The target is an SsgA family sporulation/cell division regulator from Streptomyces.

Target sequence: MKSCVDHMLDMELVSPLGVRVVVPTQLLYRTQDPLAVELLFHNSVHGLTPWIFARDLLTEGTRTPSGSGDVRIWPTGSRPTSLLHLLLSSPHGSAHLTAPLPAVERWLCRTYRLVPPGSESDALDLDTDLGRFLDGGR

Starting binder sequence: NEDIKRFIKKMLKIARYYEPAGGEQTLPIGDVIVNMQFYEDEIHLIFIRDNKIIAELIFDEDGSFIALQYEDGKVVKEFRFKN

A model of the two together, with the target as the first chain:
Amino acid sequence: MKSCVDHMLDMELVSPLGVRVVVPTQLLYRTQDPLAVELLFHNSVHGLTPWIFARDLLTEGTRTPSGSGDVRIWPTGSRPTSLLHLLLSSPHGSAHLTAPLPAVERWLCRTYRLVPPGSESDALDLDTDLGRFLDGGR
Amino acid sequence: NEDIKRFIKKMLKIARYYEPAGGEQTLPIGDVIVNMQFYEDEIHLIFIRDNKIIAELIFDEDGSFIALQYEDGKVVKEFRFKN
């Protein structure tokens, strides 16, 4: 059974001086973590820098600004050149990246065909676990 | 008990995926709604069914937690786990 959906695309890092650096990025979705997506940014020196956050946060961000913490996502432009923006923040600094919006949307569509919206708890068996938690209270 | 601990660990992992959004988030599990509240050094999960609180999980930053189970608005069981 297929357990993940991945896609490679080039993102661009936006600097204050307007210099754009291409960052090869893997988009990864695994059924073992069905509520989350993982973005793996390729560093030319030391490999991969992972970011993990909610799939629904990314999906909302393709339509309207989403997030209010260390992951903020919003769309700009119109097809076929529309962009998805990601502002990623950590204690060590922040990064502003852009990606082709249609490519991200196609990958998300593949993830939702694998695990549909609202069925993520089935993949985690949360209903059974919740029942055991509540019964343990008796 | 190991089944209860496993569920709580799953819920902590799920809450971490929602933490980048911050503030307050919701997650439906069947007919139960989980309201997730993110504080600087604590995460509170409130389980709601039929507009009533039925359980609550409180995590601190070292992974210790308190689980509370409710009936008719009263705590009927408390489970504590120190990491």

All structures and binding effects described here are computed predictions, and none has been measured.

The first design carries I4->T, F7->G and M11->F in binder helix 1. I4 rests on target F133, F7 lies against D129, L130 and F133, and M11 grazes L126. If we introduce these mutations, what we see is roughly steady predicted binding, and the starting design remains the incumbent. T4 and G7 make little contact, but F11 reaches target D129 and L130, so its ring may partly replace the one removed.

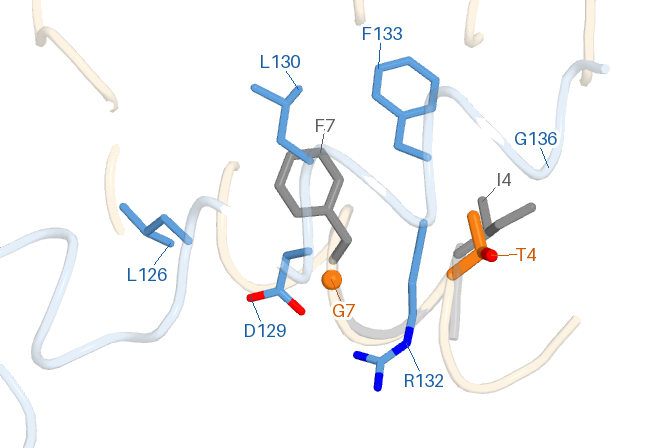
I4->T and F7->G near target D129, L130 and F133, with old side chains gray, new ones orange and target residues blue. Here and below, any dashes link polar atoms that lie close in one sampled model; some don't hold up in repeat predictions, and the text doesn't count them.

The next design combines F7->W, I14->Y and I54->L. Binder F7 covers target D129, L130 and F133, I14 meets L35, L124 and L126, and I54, in strand 4, meets L134. On this prediction, the mutations would make binding weaker. All three keep their partners, but binder K10 loses its hydrogen bond to the target L124 backbone, perhaps displaced by the larger rings.

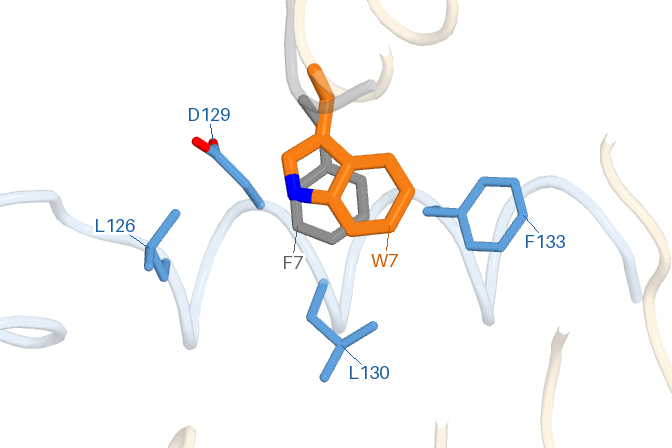
F7->W beside target L126, D129, L130 and F133.

P20->S, E56->K and K77->R follow. Binder P20, in helix 1, contacts target G69 and V71, E56 has no stable partner, and K77, in strand 6, contacts G136 and G137. If the binder is given these mutations, it is predicted to bind better, and this design becomes the incumbent. S20 hydrogen-bonds to target D70 and V71, R77 bonds to the G137 backbone, and K56 makes no lasting contact. Binder Y18 gains a bond to target D56, and A21 meets target L57. Closer seating of the helix may help, though no mutation is isolated.

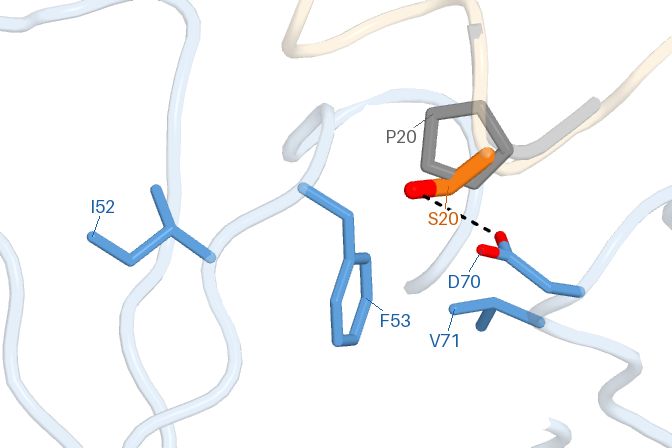
P20->S beside target F53, D70 and V71.

F7->M, F47->V and F79->N replace three binder rings that lie against target L130, F133 or both. With these introduced, we see much looser predicted binding. M7 keeps its partners, V47 shifts to target L134, and N79 loses contact. The target's hydrophobic helix face probably needs more cover than these side chains provide.

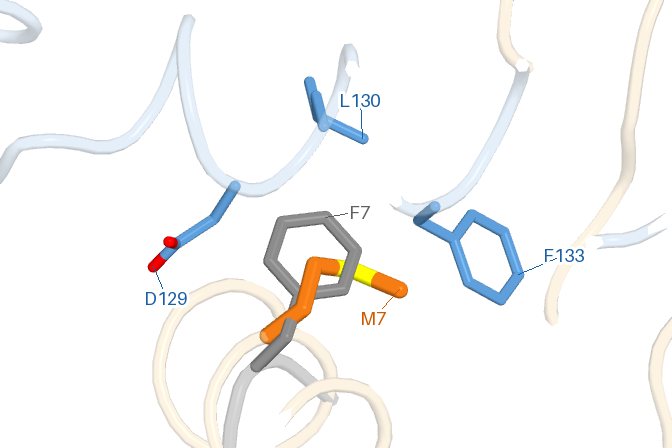
F7->M beside target D129, L130 and F133.

K10->P alters a helix 1 residue that bonds to the target L124 backbone, touches L126 and forms a salt bridge with D129. On this prediction, it would weaken binding. P10 only brushes L126, and binder I14 loses that contact. Proline offers neither a charge nor a hydrogen-bond donor, and may also distort the helix.

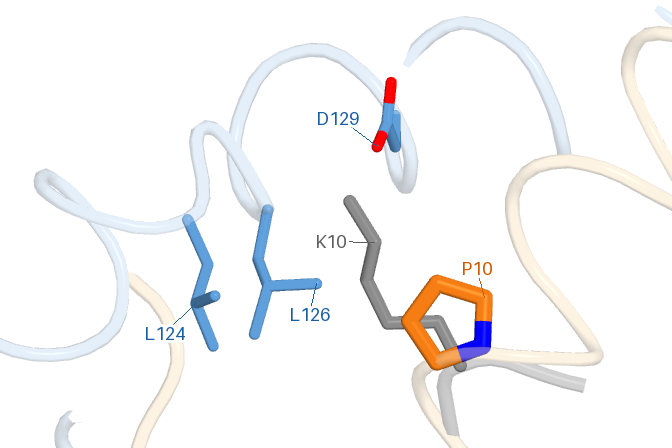
K10->P near target L124, L126 and D129.

K10->W, Y18->M and A21->W all fall in helix 1. Binder K10 links target L124 and D129, Y18 contacts A54 and D56, and A21 sits against L57, S68 and G69. Given these mutations, the binder is expected to bind far worse. W10 turns toward target Q32, D33 and L124, M18 disengages, and W21 spreads over D56, L57 and E60. The added bulk apparently cannot repay the lost salt bridge and hydrogen bonds.

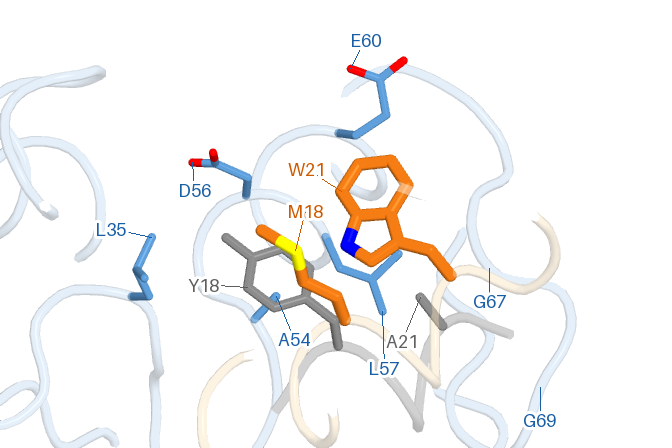
A21->W and Y18->M near target A54, D56, L57 and E60.

Next come I4->M, K10->R and, in strand 5, A67->Y. Binder I4 and A67 both touch target F133, while K10 contacts L124, L126 and D129. If we introduce them, predicted binding loosens. R10 retains the polar bonds but not the L126 contact. M4 and Y67 still meet target F133, while binder Q69 and F79 lose it, suggesting that tyrosine crowds out its neighbors.

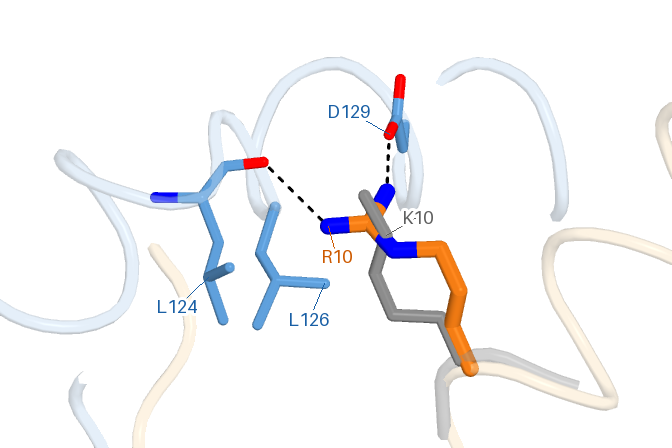
K10->R beside target L124, L126 and D129.

Another design carries Y17->M, G22->Q and Q69->M. Binder Y17, in helix 1, bonds to target D33 and A54 and lies against A36, I52 and F53. Loop residue G22 skims target S68 and G69, and Q69, in strand 5, bonds to the F133 backbone. On this prediction, binding would be much weaker. M17 retains only target A36, Q22 scarcely engages, and M69 meets F133, L134 and G137. Losing tyrosine's ring and hydroxyl is a plausible cause.

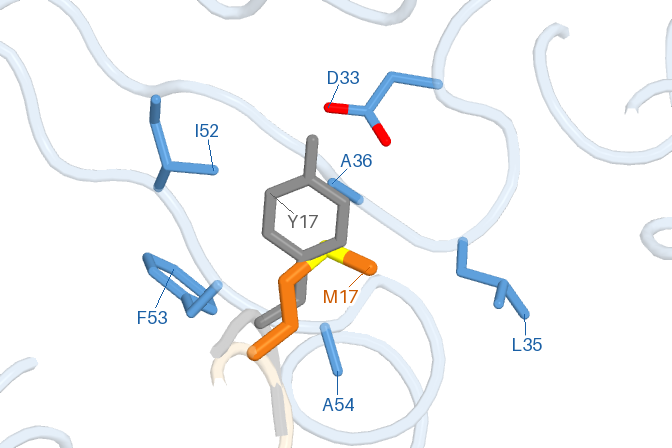
Y17->M among target D33, A36, I52, F53 and A54.

K10->R returns alongside L27->R and Q69->Y. Binder K10 links target L124 and D129, L27, in strand 1, rests on L35, and Q69 contacts F133. With this set, the binder is predicted to bind worse. R10 loses its polar bonds, and R27 trades target L35 for a salt bridge with D56. Y69 spreads over target F133, L134, G136 and G137, but binder A67 and F79 leave F133. The new contacts seem not to offset those lost.

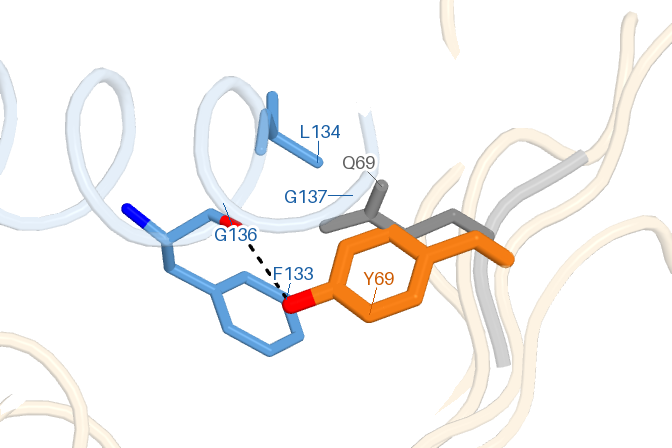
Q69->Y beside target F133, L134, G136 and G137.

I4->R, S20->I and A21->M change both ends of helix 1. Binder I4 touches target F133, S20 bonds to D70 and V71, and A21 fits against L57, S68 and G69. Introducing them gives far looser predicted binding. R4 stays on target F133 and I20 reaches F53, but the bonds to G69 and V71 disappear. Larger side chains may hold the helix away from this target loop.

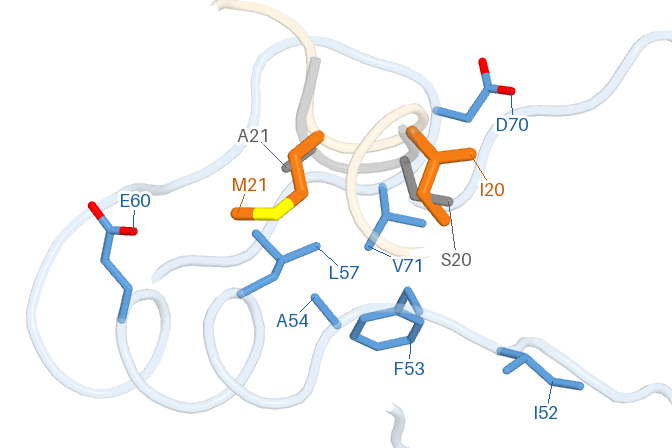
S20->I and A21->M near target F53, L57, D70 and V71.

Q69->I alone replaces a binder residue that touches target F133 and bonds to its backbone. On this prediction, binding would be about the same, so the incumbent stays. I69 lies against target F133 and L134, and hydrophobic contact apparently compensates for the hydrogen bond.

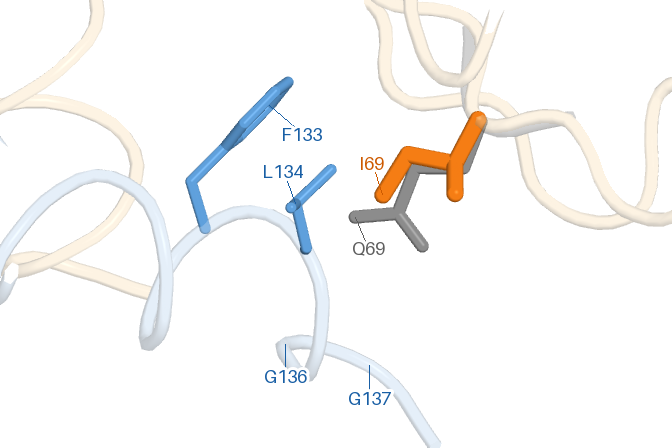
Q69->I beside target F133 and L134.

D3->F changes a residue near the start of helix 1 that has no stable partner in the incumbent. If the binder is given this mutation, it is expected to bind better, and the design becomes the incumbent. F3 lies across target D129, R132, F133 and G137. The ring probably extends the cover over F133 while removing a negative charge near D129.

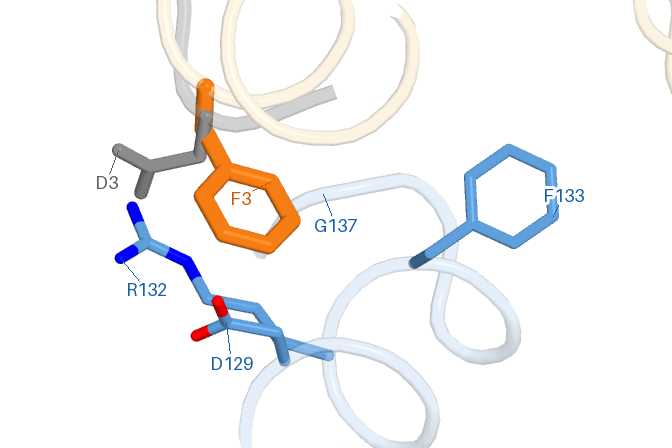
D3->F beside target D129, R132, F133 and G137.

F3->I is combined with G22->Q and F47->W. Binder F3 spans target D129, R132, F133 and G137, G22 skims S68 and G69, and F47, in strand 3, meets L130. If we introduce these, we see much looser predicted binding. I3 reaches only target R132, while Q22 and W47 add no partners. Binder S20 also loses its backbone bonds to target D70 and V71, so both ends of the helix may suffer.

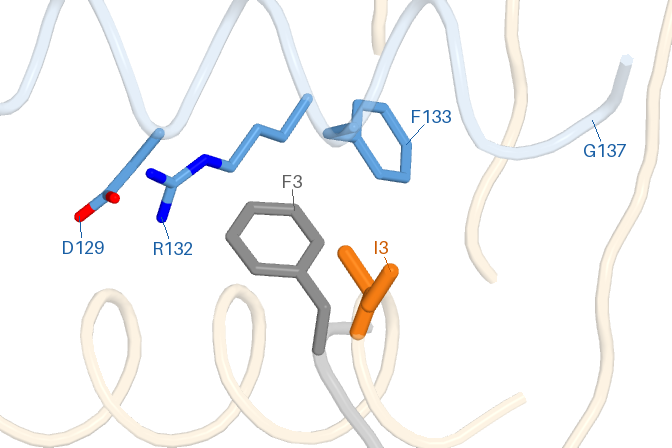
F3->I near target D129, R132, F133 and G137.

F38->Y adds a hydroxyl to a strand 2 residue with no stable target contact. On this prediction, it would make little difference to binding, and the incumbent is retained. Y38 likewise stays out of the interface, which probably explains the tolerance.

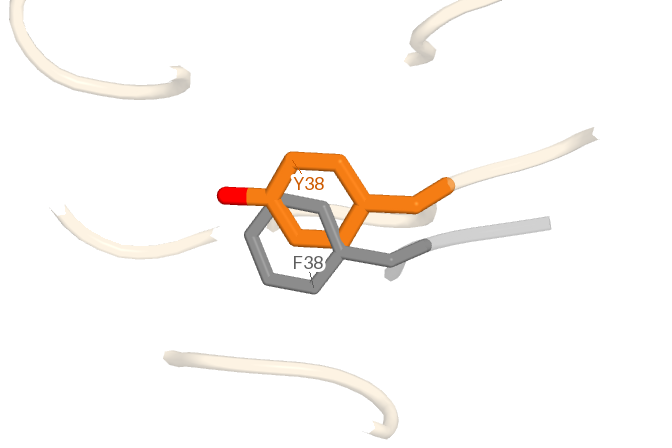
F38->Y, with no target residue close enough to be drawn.

S20->P, Q37->E and Q69->V come next. Binder S20 makes backbone bonds with target D70 and V71, Q37, in strand 2, has no partner, and Q69 contacts F133 and L134. Given these mutations, the binder is predicted to bind better, and this design becomes the incumbent. P20 keeps both bonds and adds target F53, V69 rests on F133 and L134, and E37 stays unengaged. Compact hydrophobic residues may suit both sites, though their contributions cannot be separated. The return of proline suggests that serine was not essential to the earlier gain.

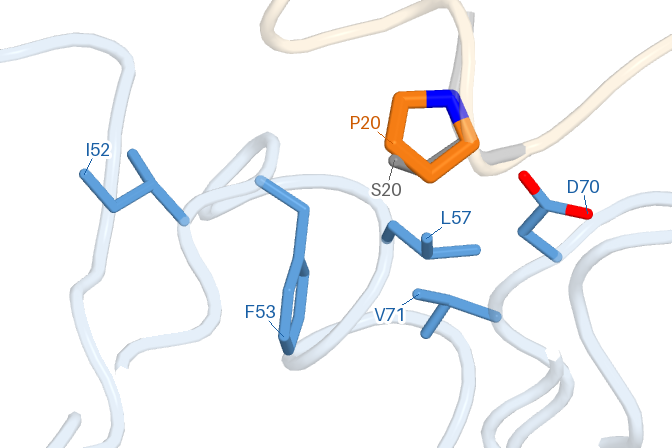
S20->P beside target F53, D70 and V71.

R77->K alters a strand 6 residue that now bonds to the target L134 backbone and touches D135. If we introduce it, predicted binding holds roughly steady, and the incumbent keeps R77. K77 preserves the bond and touches target G136, so either long, basic side chain appears adequate.

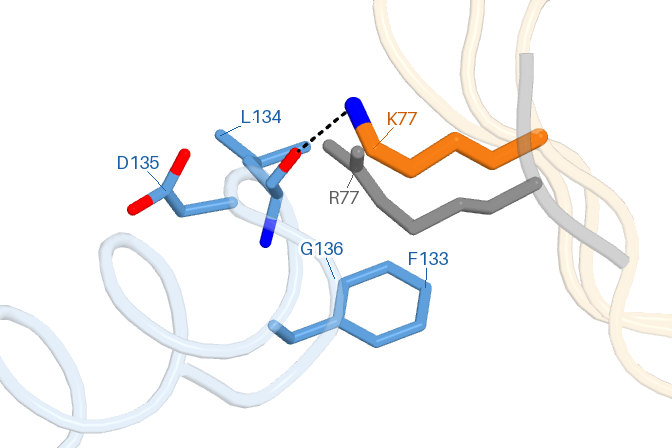
R77->K beside target L134, D135 and G136.

F3->L, F7->Y and L27->Q affect the two binder rings over target D129 and F133 and the leucine against L35. On this prediction, they would make binding far weaker. No reliable bound arrangement emerges, so contacts cannot explain the result. Reduced hydrophobic cover is one possibility.

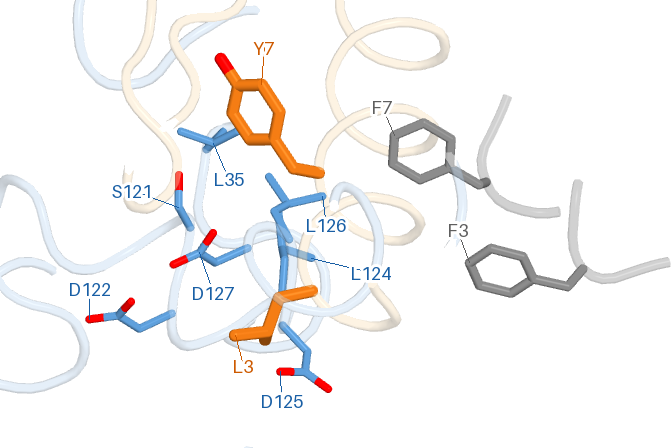
F3->L and F7->Y, laid onto the incumbent's pose, with target L124, L126 and D127 among the residues drawn.

F3->Y is paired with G30->P and F47->Y. Binder F3 covers target F133 and its neighbors, loop residue G30 grazes D127, and F47 meets L130. If the binder is given these mutations, it is expected to bind far worse. The model cannot place this binder with confidence, leaving the cause uncertain. Buried hydroxyls or a stiffened loop could contribute.

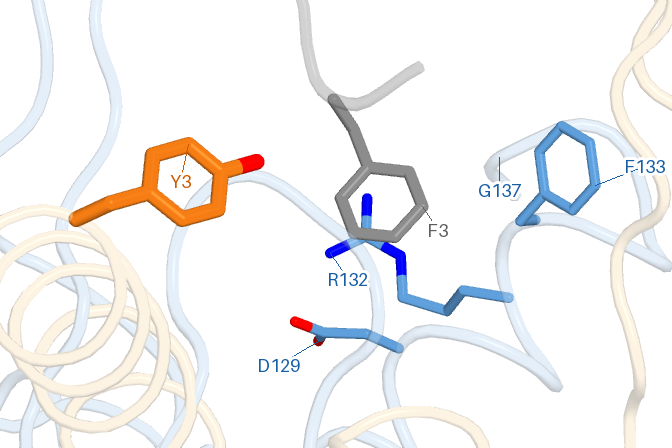
F3->Y, laid onto the incumbent's pose, near target D129, R132, F133 and G137.

The best design overall carries D3->F, Q37->E, E56->K, Q69->V and K77->R, with position 20 back at proline. It is predicted to bind far better than the starting design, with a confidently modelled interface.

Final binder sequence: NEFIKRFIKKMLKIARYYEPAGGEQTLPIGDVIVNMEFYEDEIHLIFIRDNKIIAKLIFDEDGSFIALVYEDGKVVREFRFKN

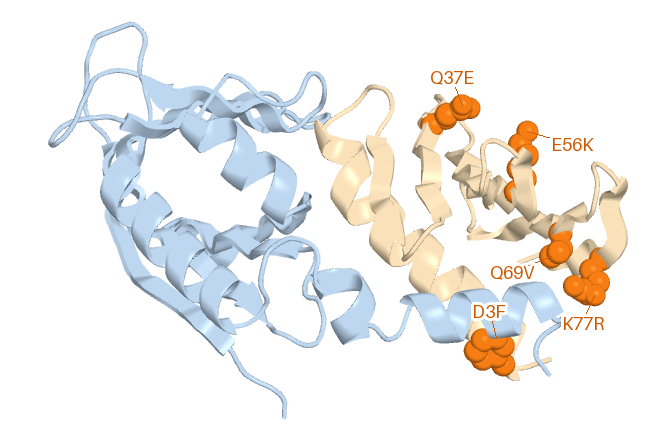
The final complex, with the target pale blue, the binder pale orange and side chains that differ from the start as orange spheres.

The predictions favor broad hydrophobic cover of target L126, L130, F133 and L134. Phenylalanines at binder positions 3, 7, 47 and 79 supply it, supported by I4, I8, I14, I29, V32, a small A67 and a compact V69. F3 is the only gain traced to a single mutation. Binder K10 is favored for linking target L124 and D129, and either arginine or lysine serves at binder position 77.

Across the rest of the interface, the predictions favor binder K13 and Y17 at target D33, with the Y17 ring against I52 and F53, binder Y18 at target D56, and binder L27 on target L35. Proline or serine at binder position 20 and alanine at 21 allow backbone bonds to the target loop from S68 to V71. They disfavor replacing K10 and, on the evidence of combined mutations only, adding bulk at binder positions 20, 21 or 67, removing the tyrosines at 17 or 18, or exchanging several hydrophobic contact residues for smaller or more polar ones.